Our target is a Clan AA aspartic protease from Planctomycetales.

Here is its sequence: MNGIVDDSRRALVDLRVGRTESEQPSTITVWVDTAFDGFLVFPRTMIEDLGLDQEALAEAILADGRHVTLESYGCHVEWFGKTVAAQVIANEGQLPLLGTELLAEHRLVVDYAARTVALD

And here is the minibinder we start from: GILILTLKVKLKSIDEVARLVKEKFIELGGSPDNIEILDADEENRILTVEFRDVEVSRMFPLMNIAQAPAN

Computed backbone of the complex, before any changes:
């Protein structure tokens, strides 16, 4: 698959994402984040618009005593000729993120000079 | 840090998911002494697990178990 580097130097690719394997997927532009070791992160509004079902809840107490709550949802992604189940973490960011759980078996090439992204 | 993870268990048995989550935690460098099953609700297919002495970087791999019925 191919994508672009935008004016803010974000490596972007388009994913086709649906609630189930049988539903018509929506095209979602995602920011490739090699520092994120999960599948996907979507803004809550996008999770609601896609109608995704919650699958897990993580509650953590950090070393400084802060409480963090993470909710995960299920989706399906068209991925290199297959439809795969993926986990979506909800956040309050504006751009969806693509993490290393989906990237792991692929070669990612980001060419900032040419403004191109290739994932194969 | 302390992580409490509540999972919907879809295809596998609760015992199998509990085993997979424990194995993943140990794979990530966690101690077996720092895992506790807080609740296993067979009727609603919900598993609740506490992990102690956990770094934030380990939260996502542990949460991913809920989605990987065929791993």
């Amino acid at each position: 698959m191919n994508g672009i580097v935008d004016d803010s130097r974000r490596a972007l690719v388009d994913l086709r994402v649906g609630r189930t394997e049988s539903e018509q997927p929506s095209t979602i532009t995602v920011w490739v984040d090699t520092a994120f070791d999960g599948f996907l992160v979507f803004p809550r509004t996008m999770i609601e618009d896609l109608g995704l079902d919650q699958e897990a809840l993580a509650e953590a107490i950090l070393a400084d005593g802060r409480h963090v709550t993470l909710e995960s949802y299920g989706c399906h992604v068209e991925w290199f000729g297959k439809t795969v189940a993926a986990q979506v973490i909800a956040n309050e960011g504006q751009l969806p993120l693509l993490g290393t759980e989906l990237l792991a078996e692929h070669r990612l090439v980001v060419d900032y000079a040419a403004r191109t992204v290739a994932l194969d | 840090g302390i992580l409490i993870l509540t999972l919907k268990v879809k295809l596998k048995s609760i015992d199998e998911v509990a085993r997979l989550v424990k194995e993943k935690f140990i794979e990530l460098g966690g101690s077996p002494d720092n895992i506790e099953i807080l609740d296993a609700d067979e009727e609603n297919r919900i598993l609740t697990v506490e992990f102690r002495d956990v770094e934030v970087s380990r939260m996502f791999p542990l949460m991913n178990i809920a989605q990987a019925p065929a791993n």

Every structure and binding outcome we discuss is a computer prediction, not a measurement.

We begin with the binder mutation Met59→Val, which is predicted to strengthen binding. Met59, in the second helix, lies against the target's Ala58, Ala60 and Leu70, whereas valine only grazes Leu70. The binder's Met63 loses contacts too, so the contacts don't explain the gain. This variant becomes our working design.

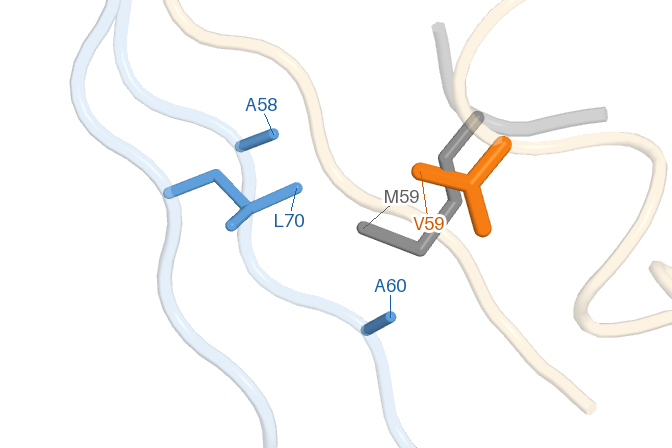
Met59→Val, with the old side chain in gray, the new one in orange, and target residues Ala58, Ala60 and Leu70 in blue. These views use one predicted model apiece and draw its polar contacts as dashes; the description keeps to bonds found in a majority of the models.

Now take Thr6→Arg. Predicted affinity falls sharply. Thr6, in the binder's first strand, makes a backbone hydrogen bond with the target's Leu57, and with arginine the binder can't be placed reliably. Threonine's branched side chain favors strands, so it may help hold that pairing in shape. We keep Thr6.

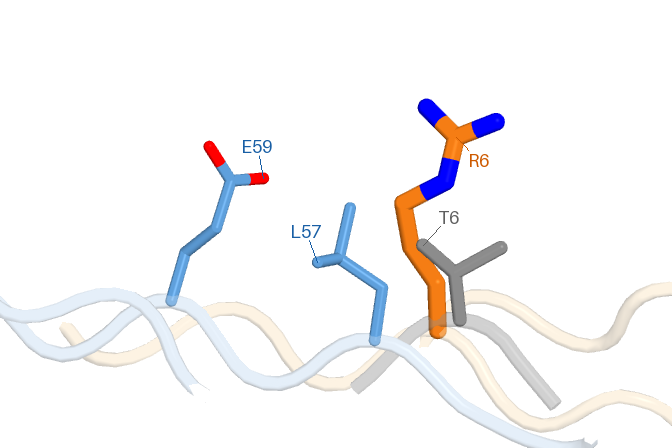
Thr6→Arg, laid onto the earlier pose, beside target Leu57 and Glu59.

With Val59→Met/Pro69→Ala, the design is predicted to bind better. The restored methionine rests on the target's Ala60 and Leu62, and the binder's Gln67 gains a hydrogen bond to target Glu55. Position 69 has no lasting target contact either way, yet Ala69 is now the only difference from the start. Removing a proline plausibly steadies the helix around Gln67. Both mutations go forward.

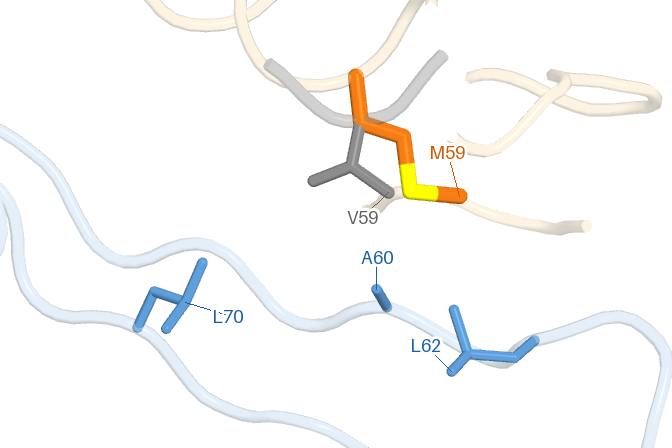
Val59→Met, with target Ala60, Leu62 and Leu70.

Next comes Lys10→Arg/Gln67→Leu, predicted to destabilize the complex considerably. In the binder's loop, arginine preserves the salt bridge to target Glu55. Leucine, though, can't make glutamine's side-chain hydrogen bonds to target Glu55, Ser72 and the Tyr73 backbone, and it settles against Ala56, Ala58, Leu70 and Ile89. The binder shifts, and its strand pairing changes. The working design stands.

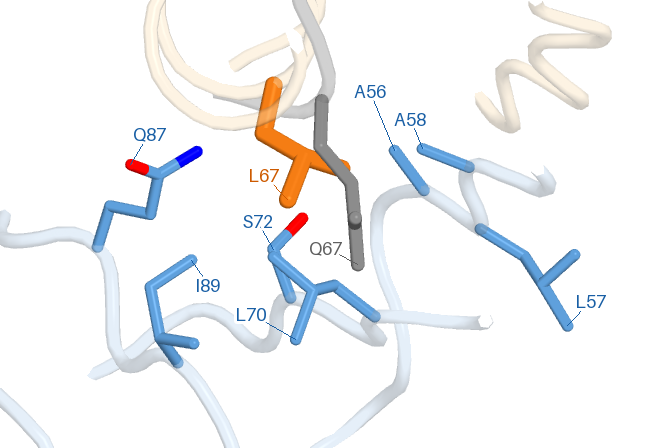
Gln67→Leu, with the old binder laid onto the new pose, among target Ala56, Ala58, Leu70, Gln87 and Ile89.

At the same positions, Lys10→Thr/Gln67→His is less likely to bind, by the model. Threonine gives up the salt bridge to target Glu55, and histidine leans on target Gln87 without glutamine's hydrogen bonds. Either loss could be responsible, and we take neither mutation.

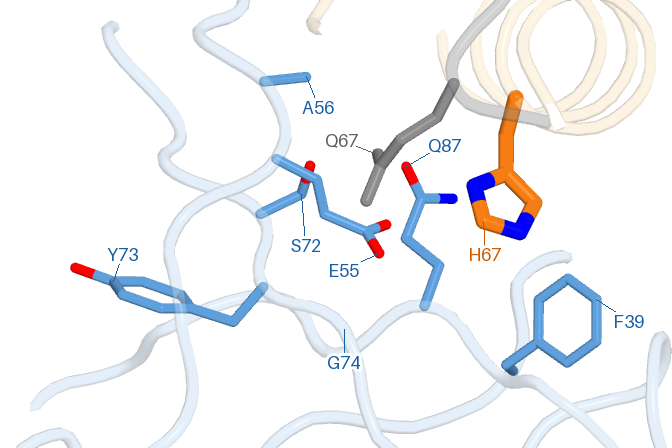
Gln67→His near target Glu55, Ser72, Tyr73 and Gln87.

What about Lys8→Gln/Asn64→Ala? Predicted affinity rises. Position 8, on the first strand, keeps its backbone bond and packing with target Glu55. In the helix, Ala64 gives up a hydrogen bond to target Glu101 but touches Gln87 as well as Phe39. Elsewhere, the binder's Phe60, Pro61 and Asn71 pick up contacts with target Gly38, Asp37 and Glu55, respectively. Perhaps the helix seats more closely, though we can't credit either mutation alone. Both join the working design.

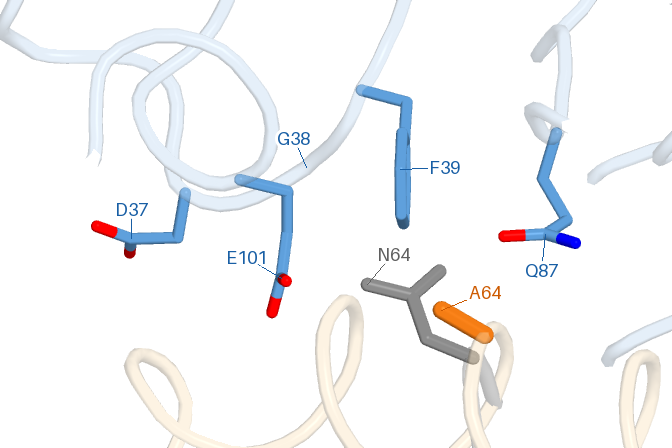
Asn64→Ala, with target Phe39, Gln87 and Glu101.

Phe60→Glu/Met63→Ser is predicted to weaken binding greatly. The binder's Phe60 had nestled among target Phe36, Asp37, Gly38, Leu70 and Ile89, with its Met63 against target Ala58. Now no dependable arrangement emerges. The likely trouble is that we strip the helix of hydrophobic surface while putting a negative charge near target Asp37. We set this variant aside.

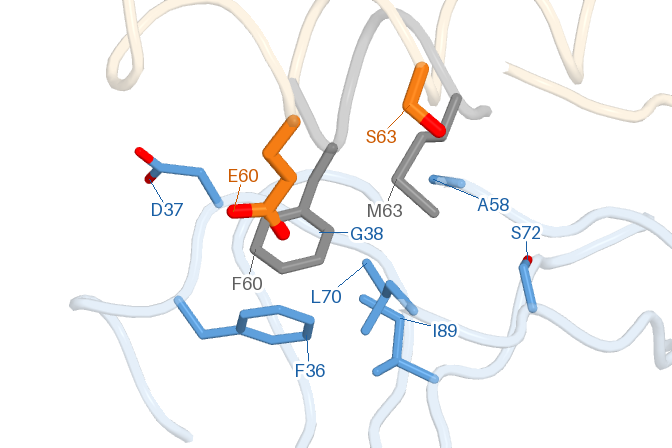
Phe60→Glu/Met63→Ser among target Phe36, Asp37, Ala58, Leu70 and Ile89.

Staying on that helix, Met59→Lys/Pro61→Gly is predicted to bind much worse. Methionine's packing against target Ala60 and Leu62 disappears, with lysine just brushing Asp37, and glycine loses proline's contacts with target Asp37 and Glu101. The binder docks differently, possibly because of the added charge, the looser backbone or both. Neither mutation stays.

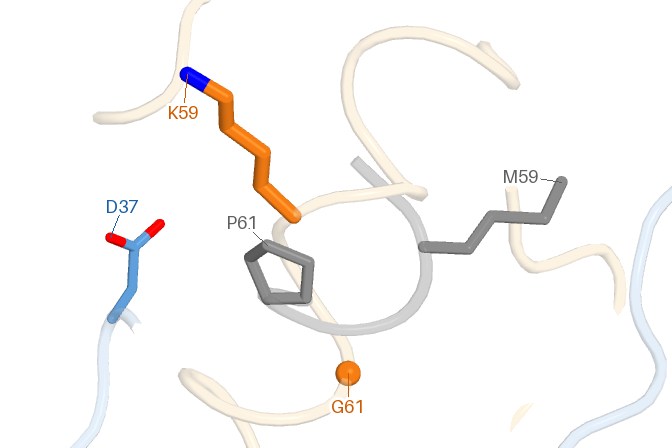
Met59→Lys/Pro61→Gly near target Asp37, with the old binder laid onto the new pose.

Back on the strand, Gly1→Leu/Thr6→Trp makes predicted affinity fall steeply. Both new side chains find something to touch: leucine meets target Leu62, and tryptophan lies on target Leu57 with the backbone bond intact. But the binder's Lys10 loses its salt bridge, and its Phe60 loses touch with target Asp37 and Gly38. The added packing seems a poor trade, and the working design is unchanged.

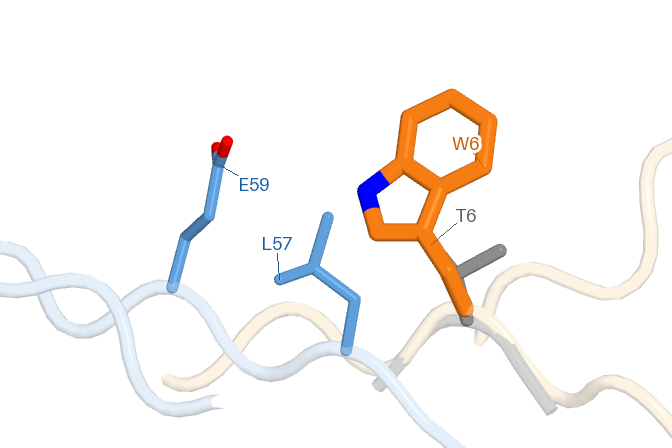
Thr6→Trp alongside target Leu57 and Glu59.

Consider Leu3→Tyr/Val56→Thr, which is predicted to weaken binding. Both original residues only skim the target. Tyrosine now reaches target Ala60 from the strand, while threonine stays marginal on the helix. Meanwhile, the binder's Met59 leaves that same alanine, and its Ile2 loses a backbone bond to target Ile61. The larger ring may be crowding its neighbors. We drop the pair.

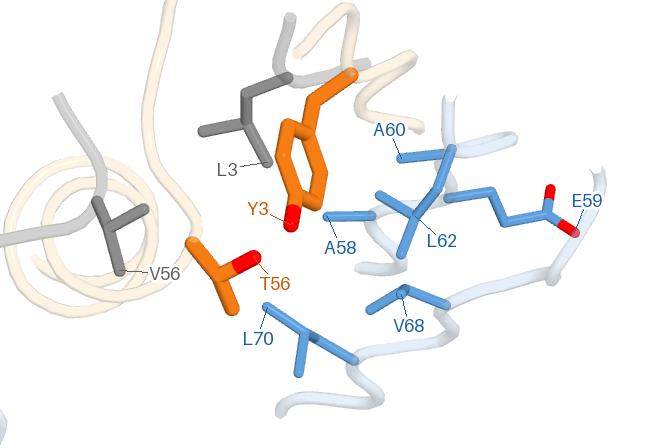
Leu3→Tyr/Val56→Thr, with target Ala58, Ala60, Leu62 and Leu70.

Now a single mutation, Ala64→Val, is predicted to stabilize the complex. Alanine's packing against target Phe39 and Gln87 gives way to a backbone hydrogen bond to Gln87, and the binder's Met63 gains target Leu70 and Ser72. That adjustment of the helix may outweigh the contacts lost by the binder's Pro61 and Asn71. Val64 enters the working design.

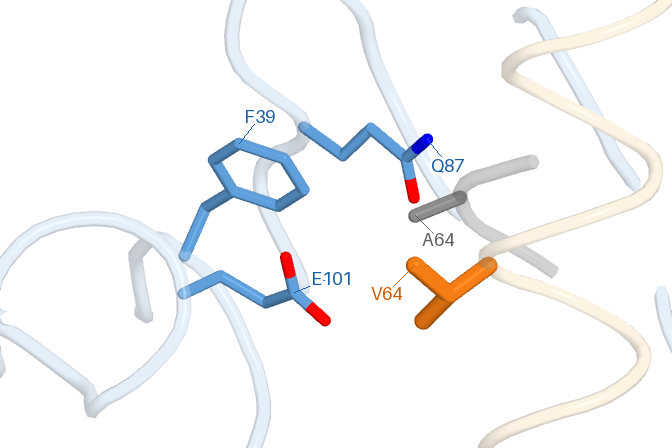
Ala64→Val beside target Phe39, Gln87 and Glu101.

The variant Thr6→Leu/Gln67→Tyr is far less likely to bind, by the model. It has no trustworthy bound structure, so we can reason only from what it replaces: a strand-favoring threonine paired with target Leu57, and a glutamine hydrogen-bonded to target Glu55, Ser72 and Tyr73. We retain both originals.

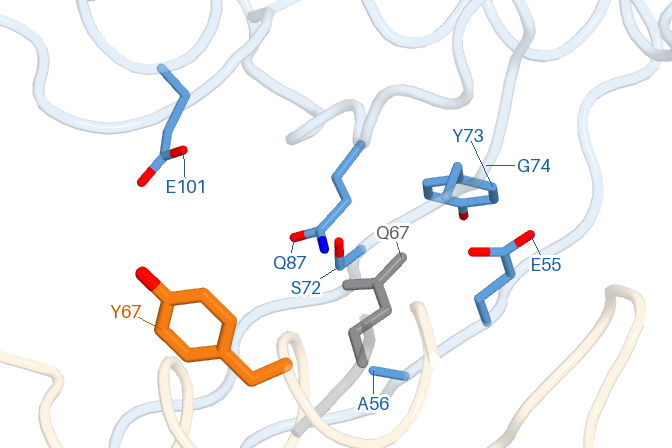
Gln67→Tyr, laid onto the earlier pose, near target Glu55, Ser72, Tyr73 and Gln87.

With Ile4→Phe, predicted affinity falls a long way. This strand position keeps its backbone bond to target Glu59, and the ring adds contact with target Ile61, so the contacts offer no explanation. Isoleucine's preference for strands may be what matters. Ile4 stays.

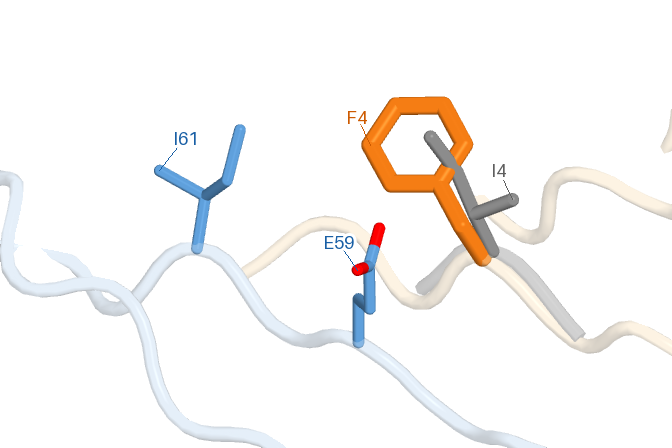
Ile4→Phe next to target Glu59 and Ile61.

Leu3→Phe/Gln67→Tyr is predicted to destabilize the complex severely. The binder's Leu3 had only light contact with target Ala58 and Glu59, and again no convincing complex forms. Both Tyr67 variants end this way, which suggests the ring fits glutamine's polar site badly, although each carries a second mutation. We keep the working design.

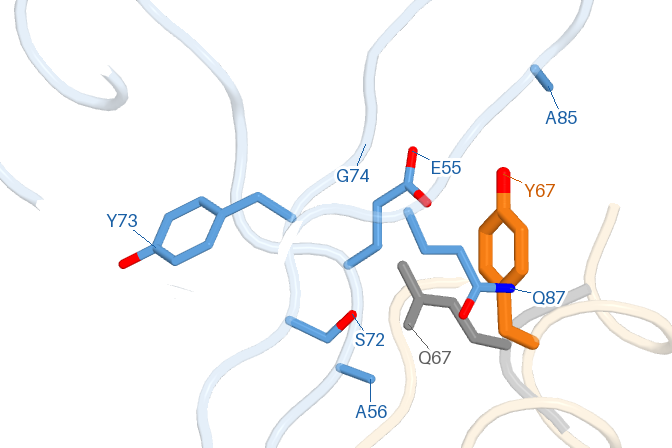
Gln67→Tyr, overlaid on the earlier pose, with target Glu55, Ser72, Ala85 and Gln87.

Suppose we exchange one aromatic for another, with Phe60→Trp. The design is predicted to bind far worse. Tryptophan still meets target Phe36, Gly38, Leu70 and Ile89, and loses only Asp37. That is little change for so large an effect, so we might infer that the site prefers phenylalanine's size and shape. Phe60 remains.

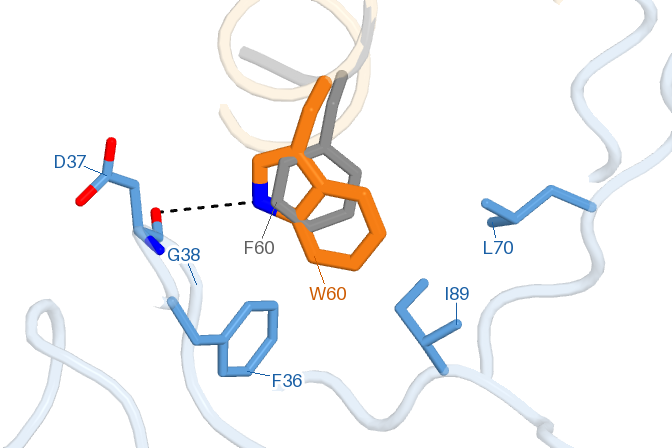
Phe60→Trp among target Phe36, Asp37, Gly38, Leu70 and Ile89.

Then there is Gln67→Glu, predicted to weaken binding markedly. Glutamate has nearly the same shape and still bonds to target Ser72, but the hydrogen bonds to target Glu55 and the Tyr73 backbone are gone. Its negative charge sits close to Glu55 and presumably repels it. The binder's Met63 and Val64 also lose their recently gained contacts. We stay with glutamine.

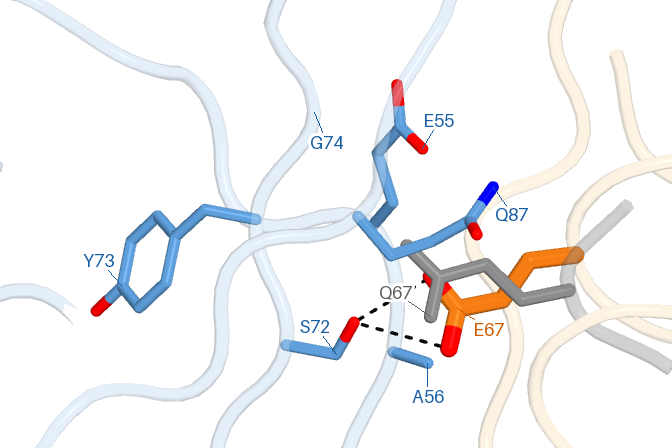
Gln67→Glu, with target Glu55, Ala56, Ser72, Tyr73 and Gln87.

So our best design overall is the starting sequence with Lys8→Gln/Asn64→Val/Pro69→Ala. It is predicted to bind far better than the start, with a confidently modelled interface.

Here is that design: GILILTLQVKLKSIDEVARLVKEKFIELGGSPDNIEILDADEENRILTVEFRDVEVSRMFPLMVIAQAAAN

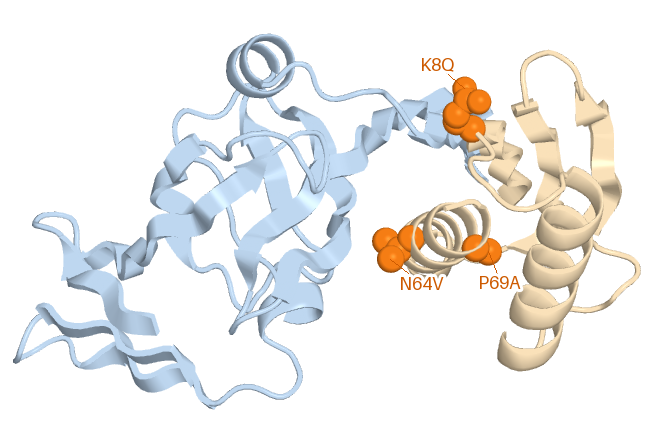
The final complex, with the target in pale blue, the binder in pale orange, and side chains that differ from the start as orange spheres.

What, then, does this target want? The predictions favor a binder strand whose positions 2, 4, 6 and 8 pair through the backbone with target Ile61, Glu59, Leu57 and Glu55, followed by Lys10 in a salt bridge with Glu55. They prefer the branched Ile4 and Thr6 to the larger replacements tried, even those that add contacts.

On the binder's helix, they favor phenylalanine at 60, against target Phe36, Leu70 and Ile89, with hydrophobic residues at 59 and 63, valine at 64 and alanine over proline at 69. At 67 they favor glutamine, whose neutral amide can both donate and accept hydrogen bonds among target Glu55, Ser72 and Tyr73. They argue against an acid at 67 or a larger ring at 60 and, less directly because those mutations came in pairs, against charges at 59 or 60 and rings at 3 or 67.